# Editing a minibinder against a Trichomonas vaginalis methyltransferase

The target is alpha N-terminal protein methyltransferase 1 from Trichomonas vaginalis.

Target sequence: MSESESESENESEFIDPDEAFKIHGSTWYEVSQKHWSQQDHNVSGMLGGYPEMNVIDILSSRELIKSLVKKGMGKTRAADIAGGIGRVSKNVLSQTFEYIDLVEYIPSFVESAKQELESIVKFRGIAIGAQDWIPDTKYDLIWCQWAIMYLMDDDCINFLIRCKSSLNEHGFIVVKDNIANKSKSLPKDRAQYRELDNQINRTYKHYLELFSKSGLKLIESIPQKKWEPELLPVYTFVLQ

The starting binder is a 77-residue minibinder: EEDDFDSLDEQFRFLYSILELIYNRLRRRKPSRKNRIILYALEEIYREAEDVEEEGNREQVEQLIELAEALLDFVDD

Backbone model:
């Protein structure tokens, strides 16, 4: 997490996300795309200097997928949204799914993922932003981890609607993301904004609003156990 | 392909040797939040290993070995 997310004694550092979206308008995605194009292909930075959290994240994600299979989820095809160099595809999704589509804006990240995954699963890399991705097939699971935080609200809703319409019978959408605060009662104008890459850390209520507007049913809401307290809490939302 | 039962057993033995090494290093360290998190991750790897023993998949064992090796790096001196 960047120092722009540091705590302030003055709550004015929090922003209404609609104001941040207005400031940048049509350039919103260019900021995040430029930032990530300049970054090296590694996992350490995304975990705020706590790379041991990667192991905890992977294990809890594997357990969730096993539970969804028990609820009738198919095991044929998954999508990894904003999947980077394929950390989740390789370590979580490849355990269960025969086909993996990785959606990632940065082509060099897609190529890195391909090199790691093509010998393990039937892999397809799609170099496009999630806001522009239009599914051309059906999925048993669509996995959105640390992805939705980069989407403006209207694009997030439209993206989730497209995801819902592309689910197989008994399919699920999973959103796993930071929550601005542990309190579930905070309104959306308490979001934490990171200007460096136009990252919005939404409140729990804000996510519920987005899911409702997308016509999605919330099946489970799972806080990440044993997460580092210096990091924002992480929640996993299971949706249909 | 030829499944080598002894090879799968060897993979599990290697996995458990890494997990034991992690545990032995952790118990020699002072209590800390980082070490408690590593211990929790270690316990979760043990739990997943039990599941893999029941279903028997060499790729799953290899991926657990990779996770255990990554975790071991955090207890190096």

The site on the target is mostly helical. Its main stretch runs from P51 to K66, mixing nonpolar residues such as I56 and L59 with charged ones such as E52, R62 and E63. Target residues K90, S94, Q95 and I120 lie in other helical segments, and a loop contributes K225, K226, E228 and P229. The binder meets this surface with helices 2 and 3.

All structures and outcomes here come from computation, and no binding has been measured in an assay. Each design adds an edit to the working design, meaning the best so far, and is compared with it.

## Design 1: L to Y at position 71

According to the prediction, this edit makes the binder no better or worse at holding the target. On binder helix 3, L71 only grazes target V55. The larger Y packs against target E52 and V55 and hydrogen-bonds to their backbone. Helix 2 gains contacts too, including a salt bridge from binder R33 to target E230, but gives up packing on target I56 and L59. Gains and losses may cancel, and L71 stays.

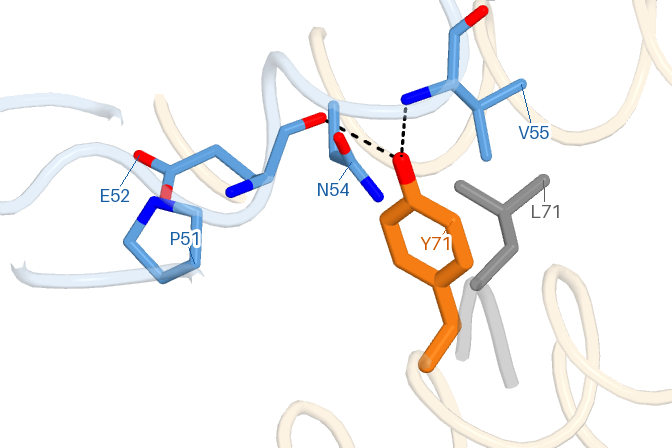
L to Y at position 71 near target E52 and V55, with the old side chain in gray, the new one in orange and target residues in blue. Throughout, dashed lines are the polar contacts of just the one model drawn; the text follows the consensus of the predictions, so the two can differ.

## Design 2: Q to N at position 60

The binder with N at position 60 should bind the target about as avidly as the working design. This helix 3 residue only brushes target Q95, before and after. Shortening the side chain while keeping its amide seems to matter little, so the edit is set aside.

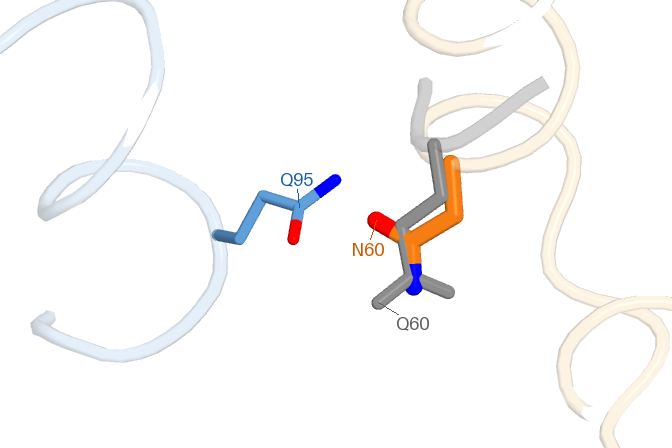
Q to N at position 60, beside target Q95.

## Design 3: Q to A at position 60

As for A at the same position, the binder is expected to bind about as well as before. The small methyl group packs against target Q95, but brings no clear benefit. With Q, N and A faring alike, the position appears tolerant, and Q60 remains.

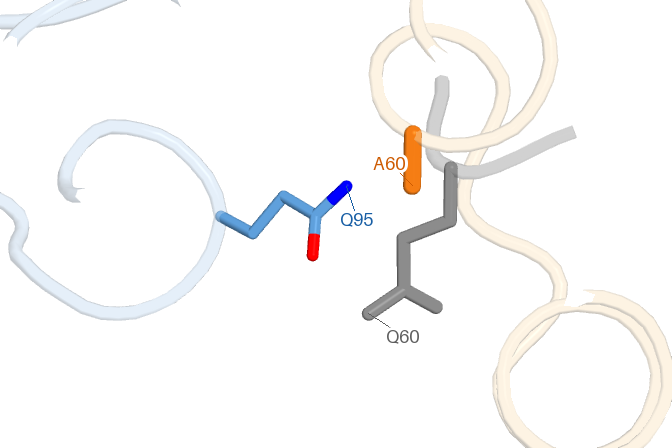
Q to A at position 60, beside target Q95.

## Design 4: E to W at position 48

Introduce W at position 48 and you get no real shift in predicted binding. On binder helix 2, E48 forms a salt bridge with target R62. The W ring instead packs against target L59, R62 and K66. Nearby binder residues pick up target E52 and V55 while losing contacts with I56 and L59. The new packing may make up for the salt bridge, but the working design keeps E48.

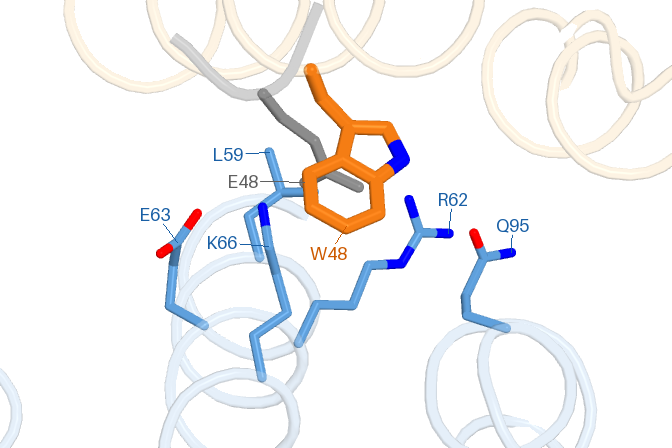
E to W at position 48, with target L59, R62 and K66.

## Design 5: L to T at position 67

According to the prediction, this edit makes the binder better at holding the target. Binder L67, on helix 3, packs against target I58 and L59. The smaller T trades that packing for a hydrogen bond to target R62. A hydroxyl plausibly suits a spot where nonpolar surface meets a charged side chain. T67 joins the working design.

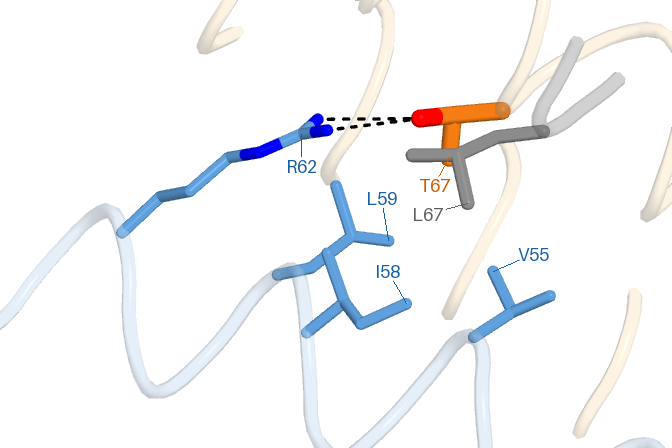
L to T at position 67, with target I58, L59 and R62.

## Design 6: F to I at position 74

The binder with I at position 74 should bind the target much more avidly than the working design. Both side chains pack against target P51 and E52 from near the end of binder helix 3. Elsewhere, binder E66 regains the salt bridge to target K90 that it had at the start. The compact I may seat the helix more comfortably than the ring does, though the contacts alone do not explain so large a gain. I74 is carried forward.

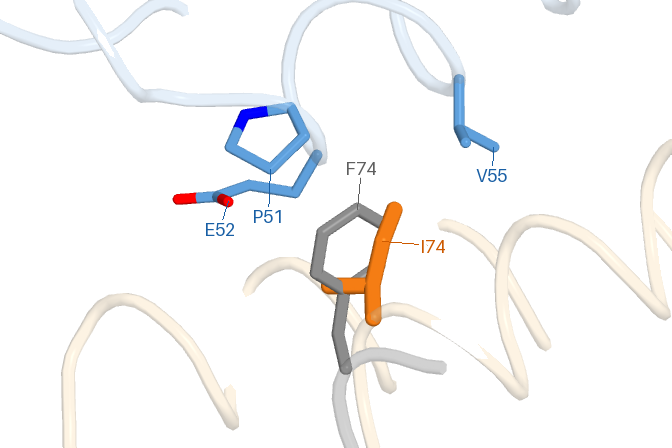
F to I at position 74, with target P51, E52 and V55.

## Design 7: E to D at position 59

As for D at position 59, modelled binding ends up about where it was. Binder E59, on helix 3, makes only glancing contact with target I120, and the shorter D has no lasting partner on the target. Neither acid seems to contribute much, and the edit is not kept.

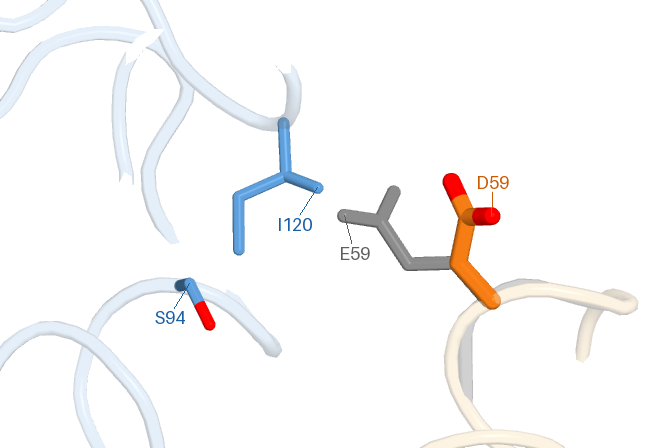
E to D at position 59, near target S94 and I120.

## Design 8: E to Y at position 44

Introduce Y at position 44 and you get a decline in predicted binding. Binder E44, on helix 2, sits close to the like-charged target E63. Y removes that pairing and packs against target L59, S60 and E63, while binder Y40 and T67 also gain packing. However, binder I37 leaves target K226, and binder Q63 and E66 lose their bonds to target K90. The bulky ring may shift the binder at the expense of distant contacts. The edit is dropped.

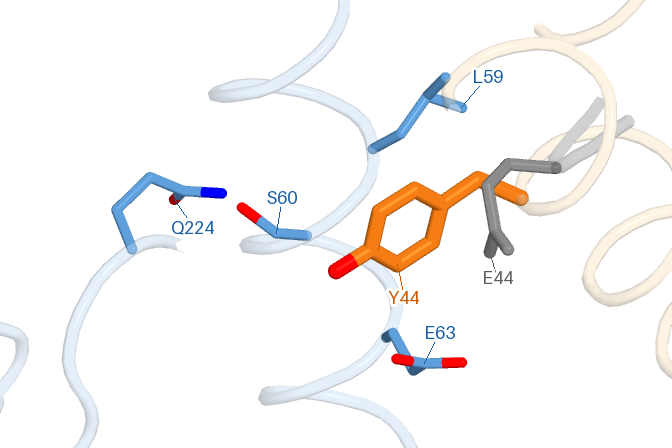
E to Y at position 44, with target L59, S60 and E63.

## Design 9: K to H at position 34

According to the prediction, this edit makes the binder worse at holding the target. Binder K34, on helix 2, packs against target E52. H hydrogen-bonds to that residue, but binder I37 loses its packing on target K226. The long, positive K may suit this acidic neighbour better, even without a salt bridge, and it stays.

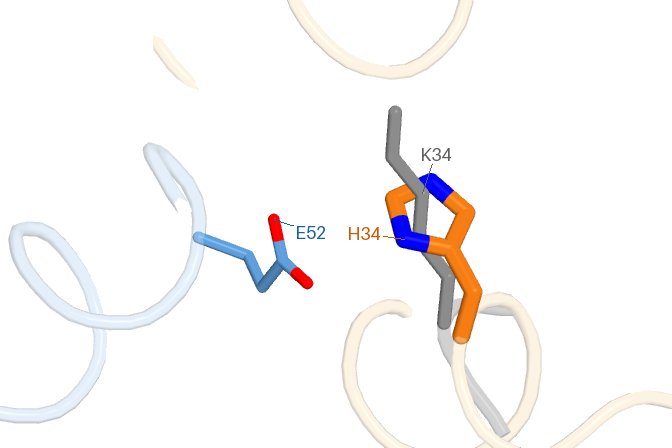
K to H at position 34, beside target E52.

## Design 10: K to Y at position 34

The binder with Y at position 34 should bind the target less avidly than the working design. Y still packs against target E52, but binder I37 again leaves target K226, and binder Q63 and E66 let go of target K90. Both rings tried here lack the flexibility and full positive charge of K, and either difference could matter. K34 is retained.

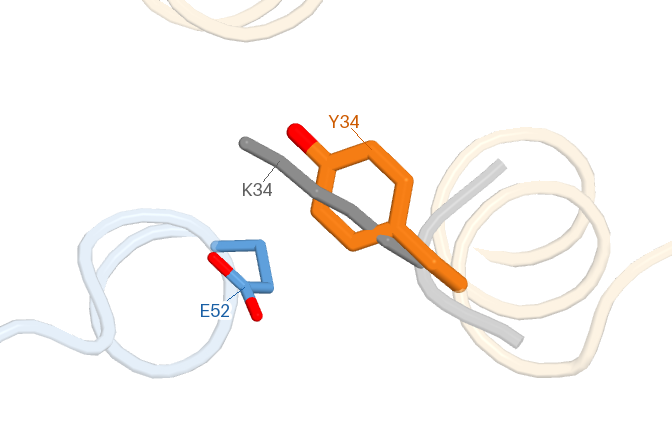
K to Y at position 34, beside target E52.

## Design 11: R to Q at position 33

As for Q at position 33, the binder is predicted to end up binding worse. From binder helix 2, R33 reaches the target loop, forming a salt bridge with E228, hydrogen-bonding to the W227 backbone and packing on P229. The shorter, neutral Q keeps only the packing. Binder I37 also loses target K226, and binder E66 loses target K90. Reach and charge both seem useful here, so R33 stays.

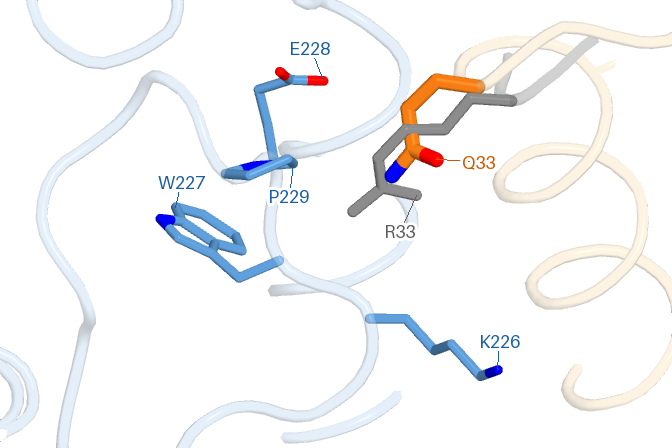
R to Q at position 33, with target W227, E228 and P229.

## Design 12: E to R at position 48

Introduce R at position 48 and you get a steep decline in predicted binding. Binder E48 pairs with target R62 and, by now, hydrogen-bonds to target Q95. With R, the complex cannot be modelled reliably, so there are no new contacts to read. Since neutral W was tolerated earlier, repulsion from target R62 and nearby K66 is a likelier cause than the lost salt bridge alone. The edit is discarded.

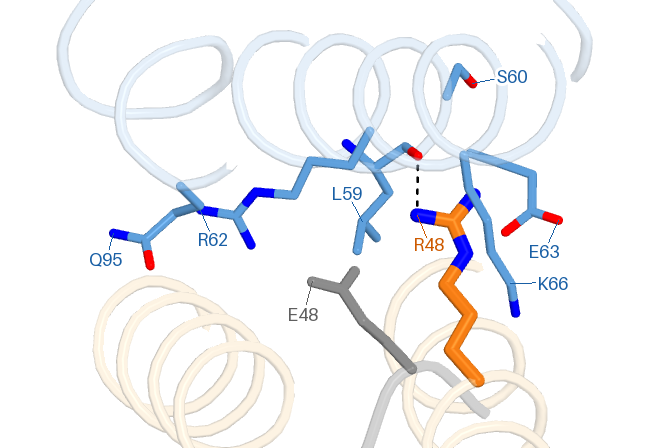
E to R at position 48, with target R62, K66 and Q95.

## Design 13: E to M at position 44

According to the prediction, this edit makes the binder better at holding the target. M removes the negative charge near target E63 and packs against target L59 and S60, while binder T67 also settles onto that L59. In exchange, binder R33 loses its backbone hydrogen bond to target W227, and binder K34 and I37 lose packing on target E52 and K226, respectively.

Y removed the same charge and fared worse, so shape probably matters too: a slender, flexible M may fit where a rigid ring cannot. M44 enters the working design.

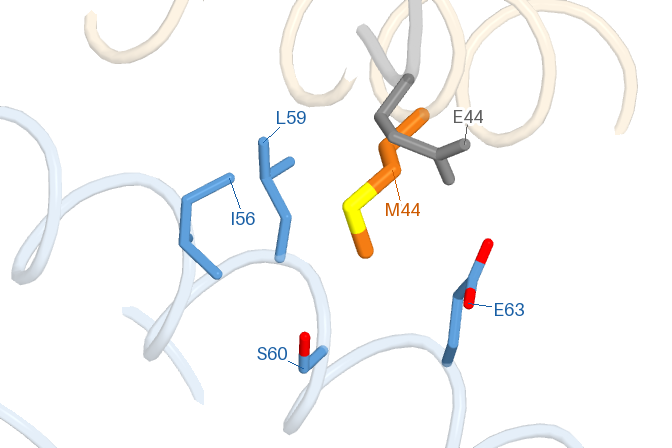
E to M at position 44, with target L59, S60 and E63.

## Design 14: I to E at position 74

The binder with E at position 74 should bind the target less avidly than the working design. Binder I74 packs against target P51 and E52. E keeps the proline contact but places its negative charge beside target E52, which probably explains the setback, even though binder K34 regains its packing there. I74 stays.

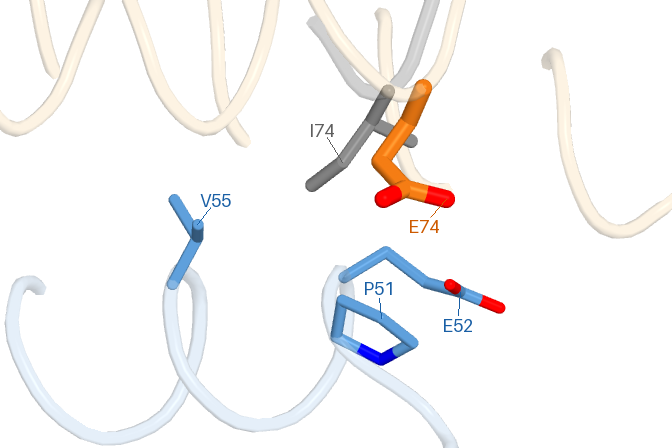
I to E at position 74, with target P51 and E52.

## Design 15: E to H at position 59

As for H at position 59, the binder is expected to end up binding better. Where binder E59 only skims target I120, H packs against both I120 and S94 and hydrogen-bonds to the latter. A ring with polar nitrogens seems to suit this mixed patch in a way that neither E nor D does. H59 is carried forward.

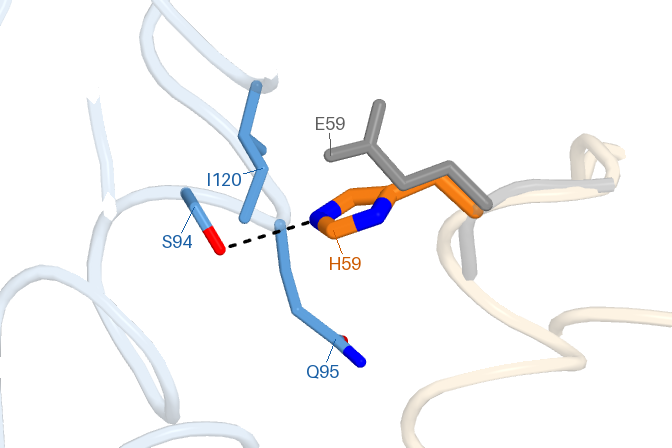
E to H at position 59, with target S94 and I120.

## Design 16: L to I at position 42

Introduce I at position 42 and you get no clear shift in predicted binding. Neither side chain at this helix 2 position stays in touch with the target. Binder I37 gains packing on target K226, and binder L71 on target V55, without evident benefit. L42 remains.

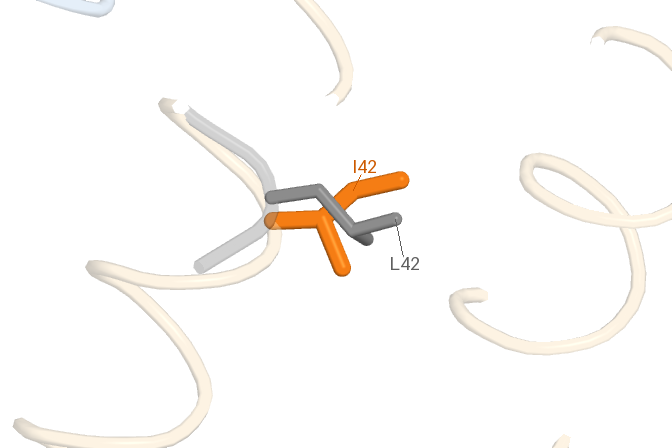
L to I at position 42, with no target residue close enough to be drawn.

## The final design

The best overall is design 15, which carries L to T at position 67, F to I at position 74, E to M at position 44 and E to H at position 59. It is predicted to bind far better than the starting binder, and its interface is modelled with confidence.

Final sequence: EEDDFDSLDEQFRFLYSILELIYNRLRRRKPSRKNRIILYALEMIYREAEDVEEEGNRHQVEQLIETAEALLDIVDD

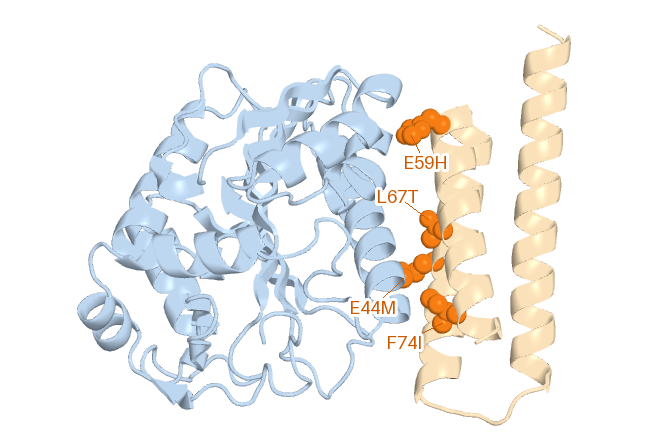
The final complex, with the target in pale blue, the binder in pale orange and the side chains that differ from the start as orange spheres.

## What this target wants from a binder

The predictions favor nonpolar contact along the target's main helical stretch. Binder I37 and Y40 cover target I56, binder M44 and I45 cover target L59, and binder I74 rests on target P51 and E52. Flexible M is preferred at position 44, and compact I at position 74.

Around that core, they favor well-matched polar groups. Binder T67 and E48 engage target R62, and binder H59 offers a ring and a hydrogen bond to the patch at target S94 and I120. Binder R47 and D51, never edited, form salt bridges with target E63 and K66. Long, positive side chains are preferred at binder positions 33 and 34, near target E228 and E52.

The predictions argue against like charges facing each other, above all R at binder position 48, and also E at 44 or 74. They disfavor the rings tried at positions 34, 44 and 74 as well. The edits tried at positions 42, 60 and 71 make little difference, and extra local contact is no guarantee of better predicted binding when contacts elsewhere slip.